# A minibinder against purine nucleoside phosphorylase

The binder covers a surface made mostly of loops on purine nucleoside phosphorylase from Colwelliaceae. Histidines, glutamines and threonines line this site, mixed with charged and hydrophobic side chains.

Target sequence: MNSIIDINWPRLTNVLAATTSRQGGISLPPFDSFNLGDHVADNIEHVQLNRQRLSQQFNSKQPIQWLNQVHGGDVVEVTIHQQTPITADAAFTKSKNITLAILTADCLPILLVNQQGDEIAAVHGGWKPLAANIIANTLDKFSCKGTSVKAWLGPCIGSSTFEVGAEVKAKFLSLDVKLENCFIEQGNDKYLADLQAIARYLLTCNCVNSIDALAECTLTQADKYFSYRRDGKTGRMASLISIQA

Starting minibinder, 67 residues: QMTIQDYLRENGLTLKELKELLREQLRKRIEAYNEAAADDDDPEALDDTAGHLERFAEIVHELIRQQ

Predicted structure:
């Protein structure tokens, strides 16, 4: 069973990128089986073995920079690998010696690369980070305009299942009234939110027009993806990007 | 299974610098948990920040015991 899904940008053969499924690891229920989150009360030895397998399958020579994702708007530029996770919800690097990673179980992973293939970022696209302007904050790290940036949007909780309250919709409308188009009223002050649509809009507002996606719903595809909304106590997938040395 | 000495060497740190770094990292994790708990509008954020704090506290506890 394939635990890694390769992500390809045409003409950028020096950039490796991938996202993971829940399959092909050694963790036991409710983290079965390829859990990559060490903060979810799984057996730490199983997580370490899963992470070792991830490094072997993706890029075994460049260490993975893990983040302490706090659902905020902060972006870190990483120049030297840190053994302890860095507190941020996005990372940017120009280094060929670092693999960037974002952990998710329903939140939208976003991978960014410039046209030259020498600047990369990984972004935690949960609703709070998106409402805290994480996309613009990440793009500010790039030396180029958004027109020279390519984006990939990964699996997340889908627009048919991501029910949120009116307070979430109100937060996004306070940023830009056109974000109303990303919400569908369900009655009783509940809405279905489309994280992929929100991210696409925010990217285009920052002039990023090259946007690819693997728009699969993490909630409905339980055999392929971990989902916090579905299961609560569960594992995490990772989305990774690296510049080849 | 990394020793304190291996960690210091790999990160270019003295023991004093490591203790200061860990204290600051712990502070940030506590702060993030408190913010998520105060907002009370994203259960996943609360669980993630609580889990990160708990995991980091385990790492710090083990390192301190080994010095």
């Amino acid at each position: 069973m394939n635990s890694i899904i390769d992500i390809n940008w045409p003409r950028l053969t020096n950039v490796l990128a991938a996202t993971t499924s829940r399959q092909g690891g050694i963790s036991l229920p409710p983290f079965d089986s390829f859990n990559l989150g060490d903060h979810v009360a799984d057996n730490i030895e199983h997580v370490q073995l899963n992470r070792q397998r991830l490094s072997q399958q993706f890029n075994s020579k460049q260490p993975i920079q893990w983040l302490n994702q706090v659902h905020g708007g902060d972006v870190v530029e990483v120049t030297i690998h840190q053994q302890t996770p860095i507190t941020a919800d996005a990372a940017f690097t120009k280094s060929k010696n670092i693999t960037l990673a974002i952990l998710t179980a329903d939140c939208l992973p976003i991978l960014l690369v410039n046209q030259q293939g020498d600047e990369i970022a990984a972004v935690h696209g949960g609703w709070k980070p998106l409402a805290a302007n994480i996309i613009a904050n990440t793009l500010d790290k790039f030396s180029c305009k958004g027109t020279s940036v390519k984006a990939w949007l990964g699996p997340c909780i889908g627009s048919s299942t991501f029910e949120v309250g009116a307070e979430v919709k109100a937060k996004f409308l306070s940023l830009d009234v056109k974000l109303e188009n990303c919400f569908i009223e369900q009655g009783n002050d509940k809405y279905l939110a489309d994280l992929q649509a929100i991210a696409r809009y925010l990217l285009t507002c920052n002039c990023v027009n090259s946007i690819d996606a693997l728009a699969e719903c993490t909630l409905t595809q339980a055999d392929k993806y971990f989902s916090y909304r579905r299961d609560g106590k569960t594992g995490r997938m990772a989305s990774l990007i690296s510049i080849q040395a | 299974q990394m020793t304190i000495q291996d960690y210091l060497r790999e990160n270019g740190l003295t023991l004093k610098e490591l203790k200061e770094l860990l204290r600051e990292q712990l502070r940030k994790r506590i702060e993030a948990y408190n913010e998520a708990a105060a907002d009370d509008d994203d259960p996943e954020a609360l669980d993630d920040t609580a889990g990160h704090l708990e995991r980091f506290a385990e790492i710090v506890h083990e390192l301190i015991r080994q010095q």

All structures here, and all gains, losses and neutral effects, are computed rather than measured. Each trial mutates the template, meaning the best design so far, and mutated positions always belong to the binder.

## The target loop from Q82 to T87

Trial 1 changes R to I at position 29 in helix 2, where the arginine rests against target N68 and hydrogen-bonds to the backbone of target P85. The variant is predicted to perform better than the template, and replaces it. Binder I29 lies against target N68 and T87, suggesting that a compact hydrophobe fits here. Elsewhere, binder Y7 takes over from binder Q25 in bonding to target T84, while binder D41 loses target W127 and K128.

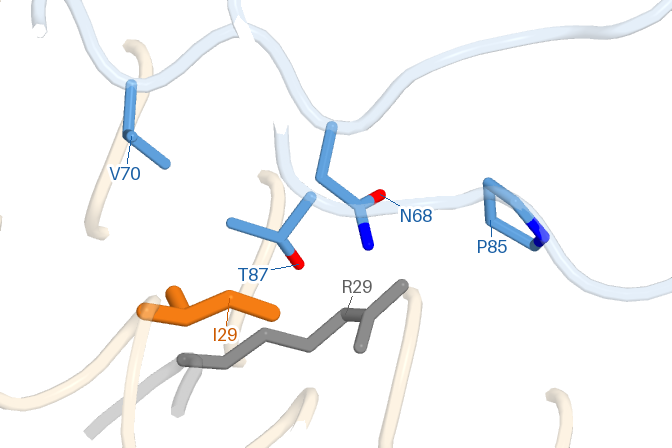
R to I at position 29, with the old side chain gray, the new one orange, and target N68, V70, P85 and T87 blue. Each close-up shows one of several predicted models, with close polar atoms joined by dashes; the text follows the consensus of the predictions, so the two can differ.

Trial 2 changes Q to N at position 25, which touches target I86 and hydrogen-bonds to target T87. With this mutation, affinity is expected to rise, and it is carried forward. The shorter amide still bonds to T87 and adds the backbone of target P85, while binder N11 gains target Q82 and Q83. The loop probably sits more snugly as a result.

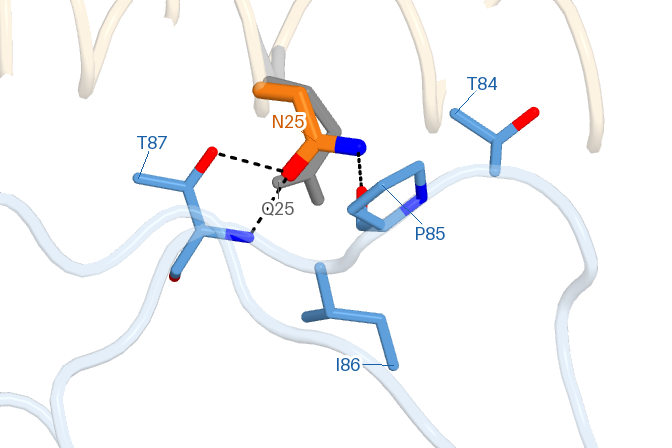
Q to N at position 25, beside target P85, I86 and T87.

Trial 3 changes L to Q at position 21, a helix 2 residue that only grazes target Q82. In the model, the variant performs on par with the template, which stays. The glutamine hydrogen-bonds to Q82, perhaps gaining little over bonding to water.

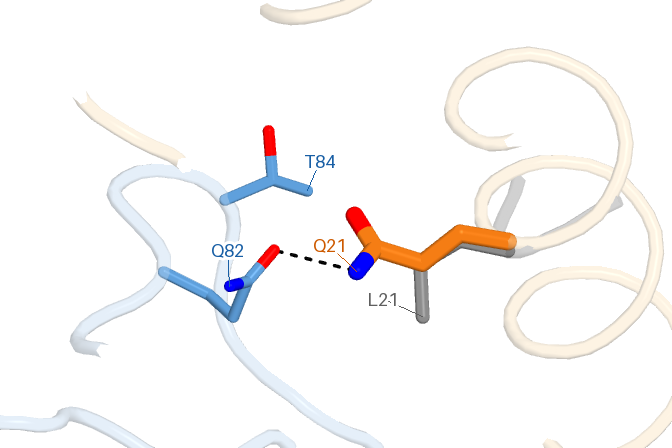
L to Q at position 21, beside target Q82 and T84.

## Helix 3 and target H39, H71 and Y228

Trial 4 changes D to R at position 48, where the aspartate hydrogen-bonds to target H39 and H71 and forms a salt bridge with target R236. The variant shows sharply reduced predicted binding and is dropped. Of those partners only H71 remains, and binder P43 and E44 also lose contacts. A long, positive side chain likely suits neither the space nor the charge near R236.

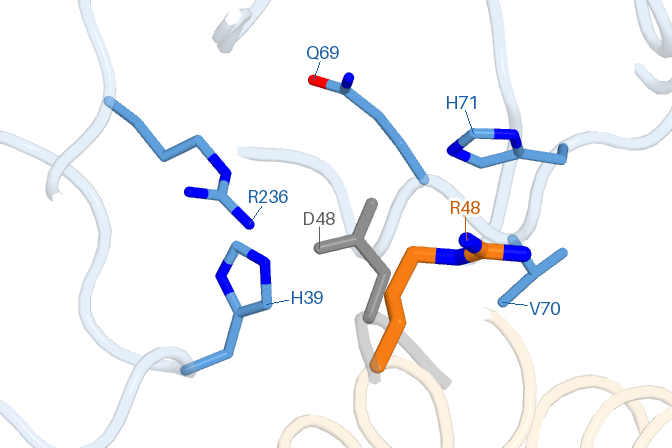
D to R at position 48, among target H39, H71 and R236.

Trial 5 combines N to L at position 11, D to W at 42, D to S at 48 and H to S at 52. Binder N11 contacts target Q82 and Q83, D42 pairs with target K128, D48 holds target H39, H71 and R236, and H52 meets target H39, N68 and Q69. The set is predicted to be a large setback and is discarded. The variant cannot be placed reliably, so its contacts are unknown. Lost polar anchors are a plausible cause, but no single mutation can be blamed.

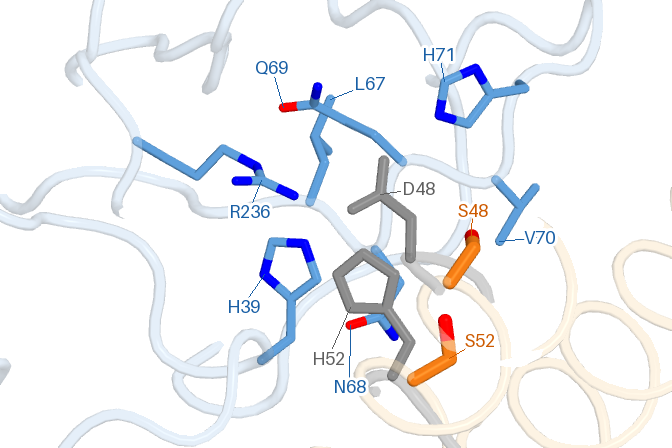
D to S at position 48 and H to S at 52, overlaid on the template's pose near target H39, N68, H71 and R236.

Trial 6 changes D to E at position 47, which leans on target Y228 and hydrogen-bonds to it. Affinity is estimated to be close to that of the template, which is retained. Glutamate makes the same contacts, so the extra length seems tolerable, although the backbone of binder P43 loses its bond to Y228.

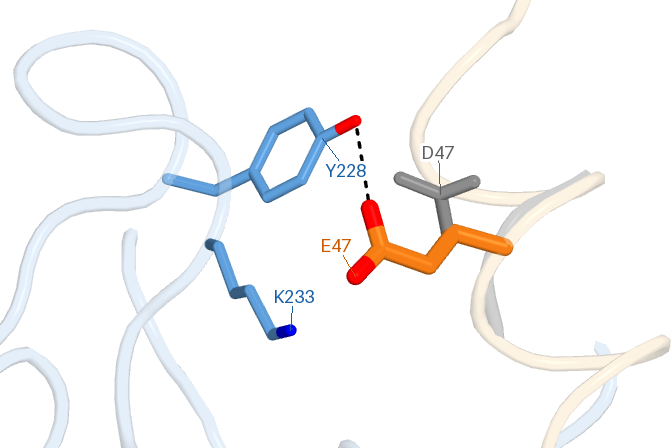
D to E at position 47, beside target Y228 and K233.

Trial 7 changes E to Q at position 44, which sits against target H71 and Y228. The variant is predicted to perform on par with the template and is not adopted. Glutamine keeps that packing and adds a hydrogen bond to the backbone of target A105. The negative charge appears dispensable.

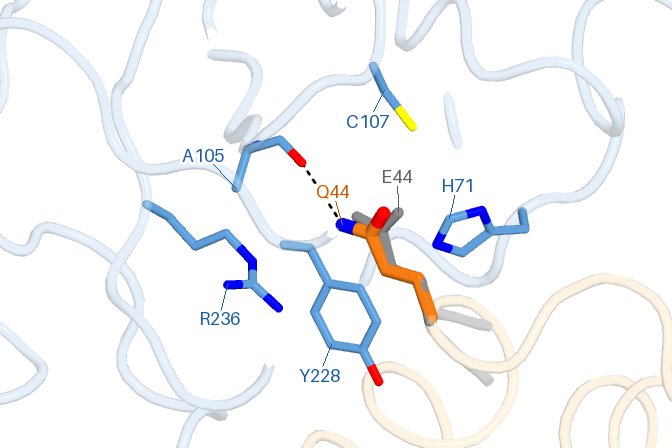
E to Q at position 44, among target H71, A105 and Y228.

Trial 8 combines E to T at position 10, P to V at 43, D to Y at 47 and R to W at 55. Binder E10 hydrogen-bonds to target Q83, P43 and D47 engage target Y228, and R55 pairs with target D38 and touches target I44. With these mutations, affinity is expected to fall steeply, so the template stands.

Binder T10 and V43 hardly reach the old partners, and binder N11 loses contacts with target Q82 and Q83. The tyrosine meets target V40 and Y228, while the tryptophan touches target P85 and hydrogen-bonds to D38 with no salt bridge. The new aromatic contacts apparently cannot offset the combined losses.

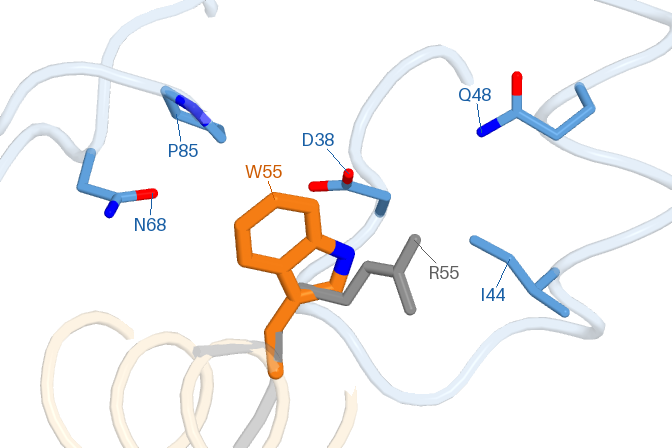
R to W at position 55, near target D38, I44 and P85.

Trial 9 combines L to S at position 13, L to T at 22, N to L at 25 and E to H at 44. The original leucines skim target Q82 and T84 respectively, N25 bonds to target P85 and T87, and E44 rests on target H71 and Y228. By prediction this is a major setback, and it is not kept. No dependable binding arrangement emerges. Removing the amide at 25 may contribute, as may weaker packing within the binder, but the effects cannot be separated.

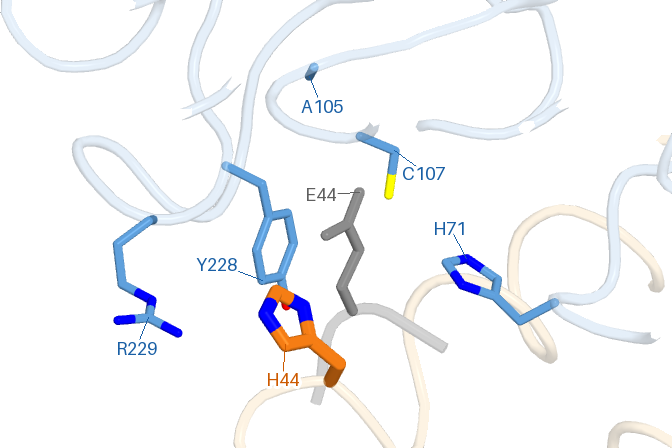
E to H at position 44, overlaid on the template's pose near target H71, A105 and Y228.

Trial 10 changes E to V at position 44, again the residue against target H71 and Y228. Estimated affinity is near that of the template, which stays. Valine touches the same residues, though binder P43 loses its backbone bond to Y228. Packing seems to matter more than polarity here.

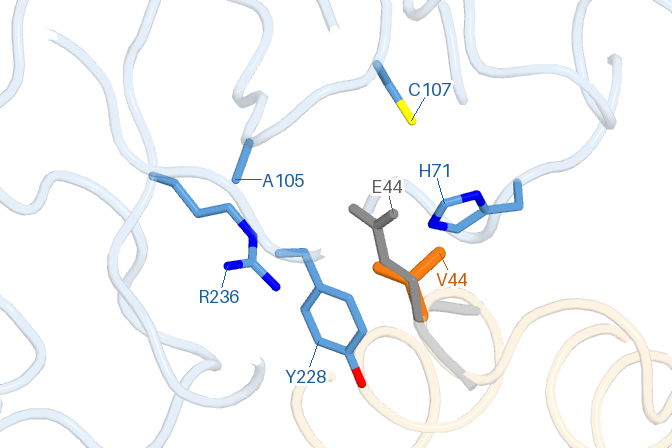
E to V at position 44, among target H71, A105 and Y228.

Trial 11 changes P to A at position 43, where the proline contacts target Y228 and bonds to it through the backbone. The modelled variant performs level with the template and is set aside. Alanine keeps the bond and loses the packing, implying that the ring adds little.

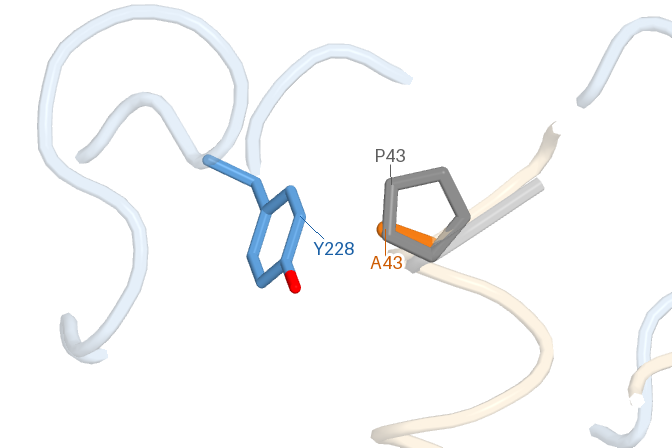
P to A at position 43, beside target Y228.

## Helix 2 and the binder's acidic loop

Trial 12 combines L to Q at position 21, R to Y at 23, E to K at 31 and E to Q at 44. Binder L21 brushes target Q82, E44 lies against target H71 and Y228, and R23 and E31 have no lasting target contact. The variant shows improved predicted binding and becomes the template.

Binder Q21 bonds to target Q82, and Q44 to the backbone of target A105. Elsewhere, binder D41 regains its salt bridge with target K128, F56 meets target T84, and N25 trades its bond to target P85 for contact with target I86. Each glutamine is neutral alone, and binder Y23 and K31 make no steady target contact, so the contacts do not identify the source of the gain.

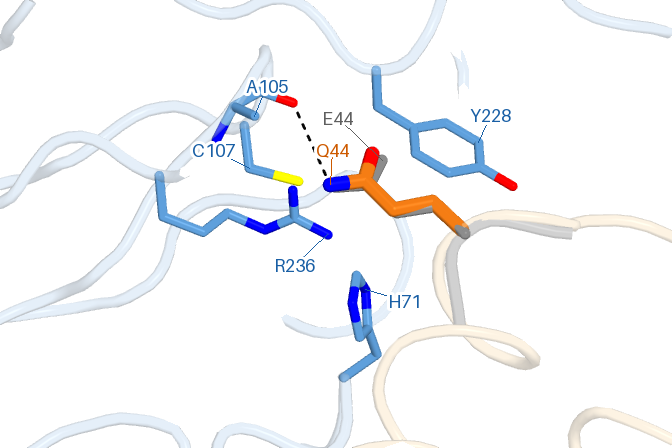
E to Q at position 44, with target H71, A105 and Y228.

Trial 13 changes N to F at position 25, which touches target I86 and T87 and hydrogen-bonds to the latter. The variant is predicted to perform worse than the template and is dropped. Phenylalanine preserves the packing and the bond from its own backbone, but loses the side-chain bonds to T87, which likely explains the decline.

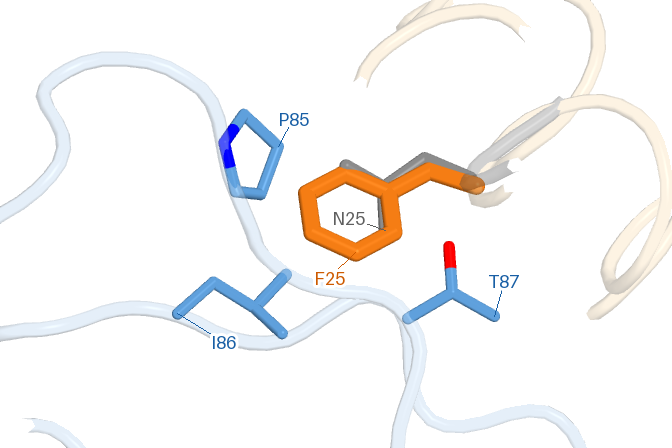
N to F at position 25, beside target P85, I86 and T87.

Trial 14 changes D to N at position 41, a loop residue that touches target W127 and pairs with target K128. With this mutation, affinity is expected to hold steady, and the template is unchanged. The asparagine instead hydrogen-bonds to target E167, which may compensate for the lost salt bridge.

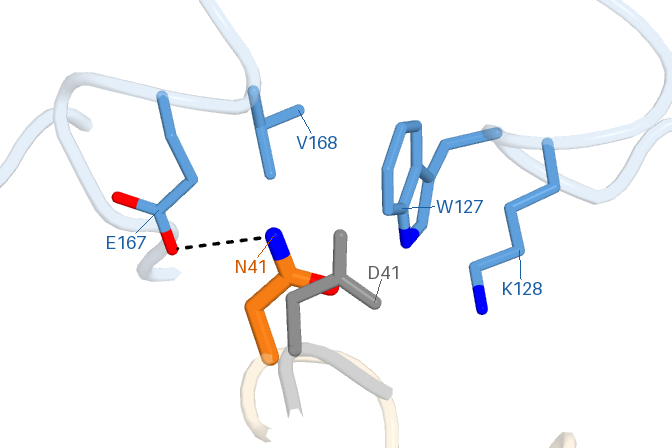
D to N at position 41, near target W127, K128 and E167.

Trial 15 combines Q to Y at position 21, I to N at 29, D to V at 42 and D to L at 47. Binder Q21 bonds to target Q82, I29 touches target N68 and T87, D42 engages target W127 and K128, and D47 bonds to target Y228. In the model, the variant performs far worse than the template and is discarded. Its placement is too uncertain to read contacts from. Making a hydrophobic contact polar while removing hydrogen-bonding acids may be jointly responsible.

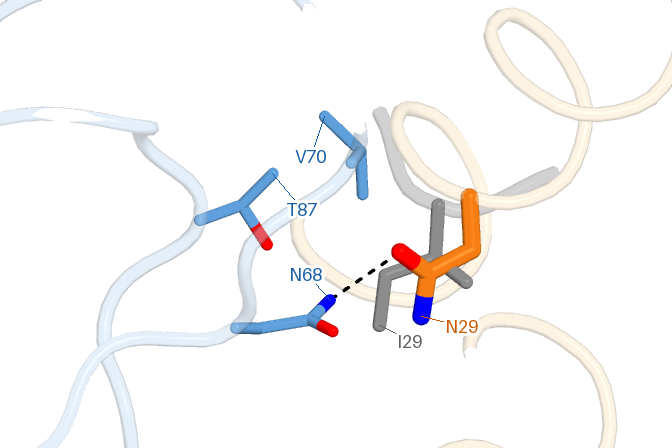
I to N at position 29, near target N68, V70 and T87.

Trial 16 changes A to G at position 36 in helix 2, which makes only glancing contact with target K128. The variant shows reduced predicted binding and is not kept. The local contact is unchanged, but binder N11, Q21 and D41 lose contacts while I29, F56 and I59 gain others. Glycine may loosen the helix and shift the interface.

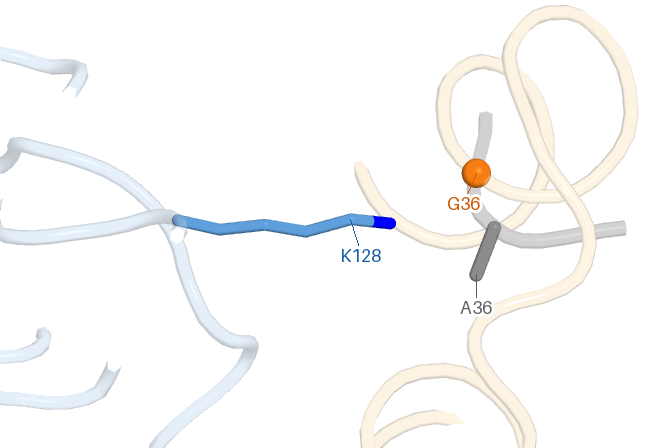
A to G at position 36, beside target K128.

Trial 17 changes K to G at position 28, where the lysine forms a salt bridge with target D74 and lies along target T87. This is a predicted setback, so the template stands. Glycine scarcely reaches target V70 and T87, and binder I29 also loses T87. The missing salt bridge and a more flexible helix could both contribute.

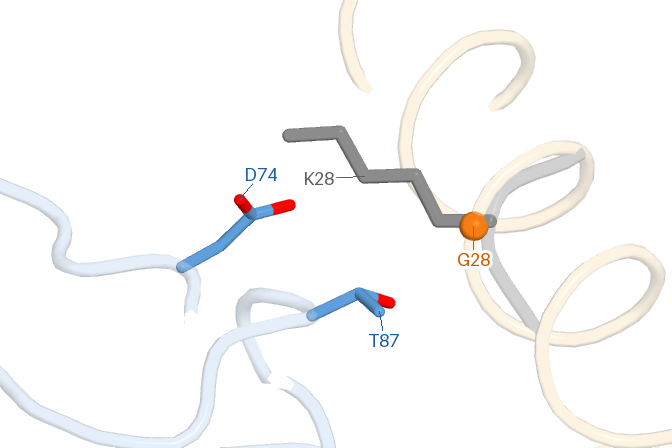
K to G at position 28, beside target D74 and T87.

## The whole interface

The best design comes from trial 12 and carries Q21, Y23, N25, I29, K31 and Q44. It is predicted to be far better than the start, with a confidently modelled interface.

Final sequence: QMTIQDYLRENGLTLKELKEQLYENLRKIIKAYNEAAADDDDPQALDDTAGHLERFAEIVHELIRQQ

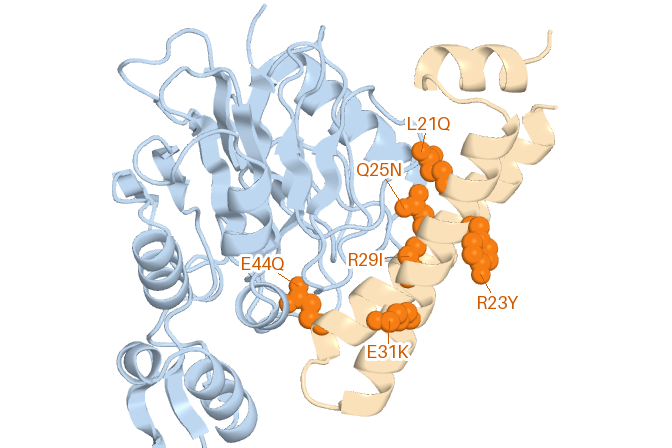
The final complex, with the target pale blue, the binder pale orange and side chains that differ from the start as orange spheres.

On binder helix 2, the predictions favor a short amide at 25 to bond with target T87, a lysine at 28 facing target D74, and a compact hydrophobe at 29 against target N68 and T87. On helix 3, they favor aspartate at 48, among target H39, H71 and R236. Binder N11, D42, H52 and R55 supply further polar contacts, though they are mutated only in combinations.

There is latitude at binder positions 21 (L or Q), 41 (D or N), 43 (P or A), 44 (E, Q or V) and 47 (D or E), and an added hydrogen bond alone need not help. The predictions argue against arginine at 48, phenylalanine at 25, glycine at 28 or 36, and replacing several polar contacts at once.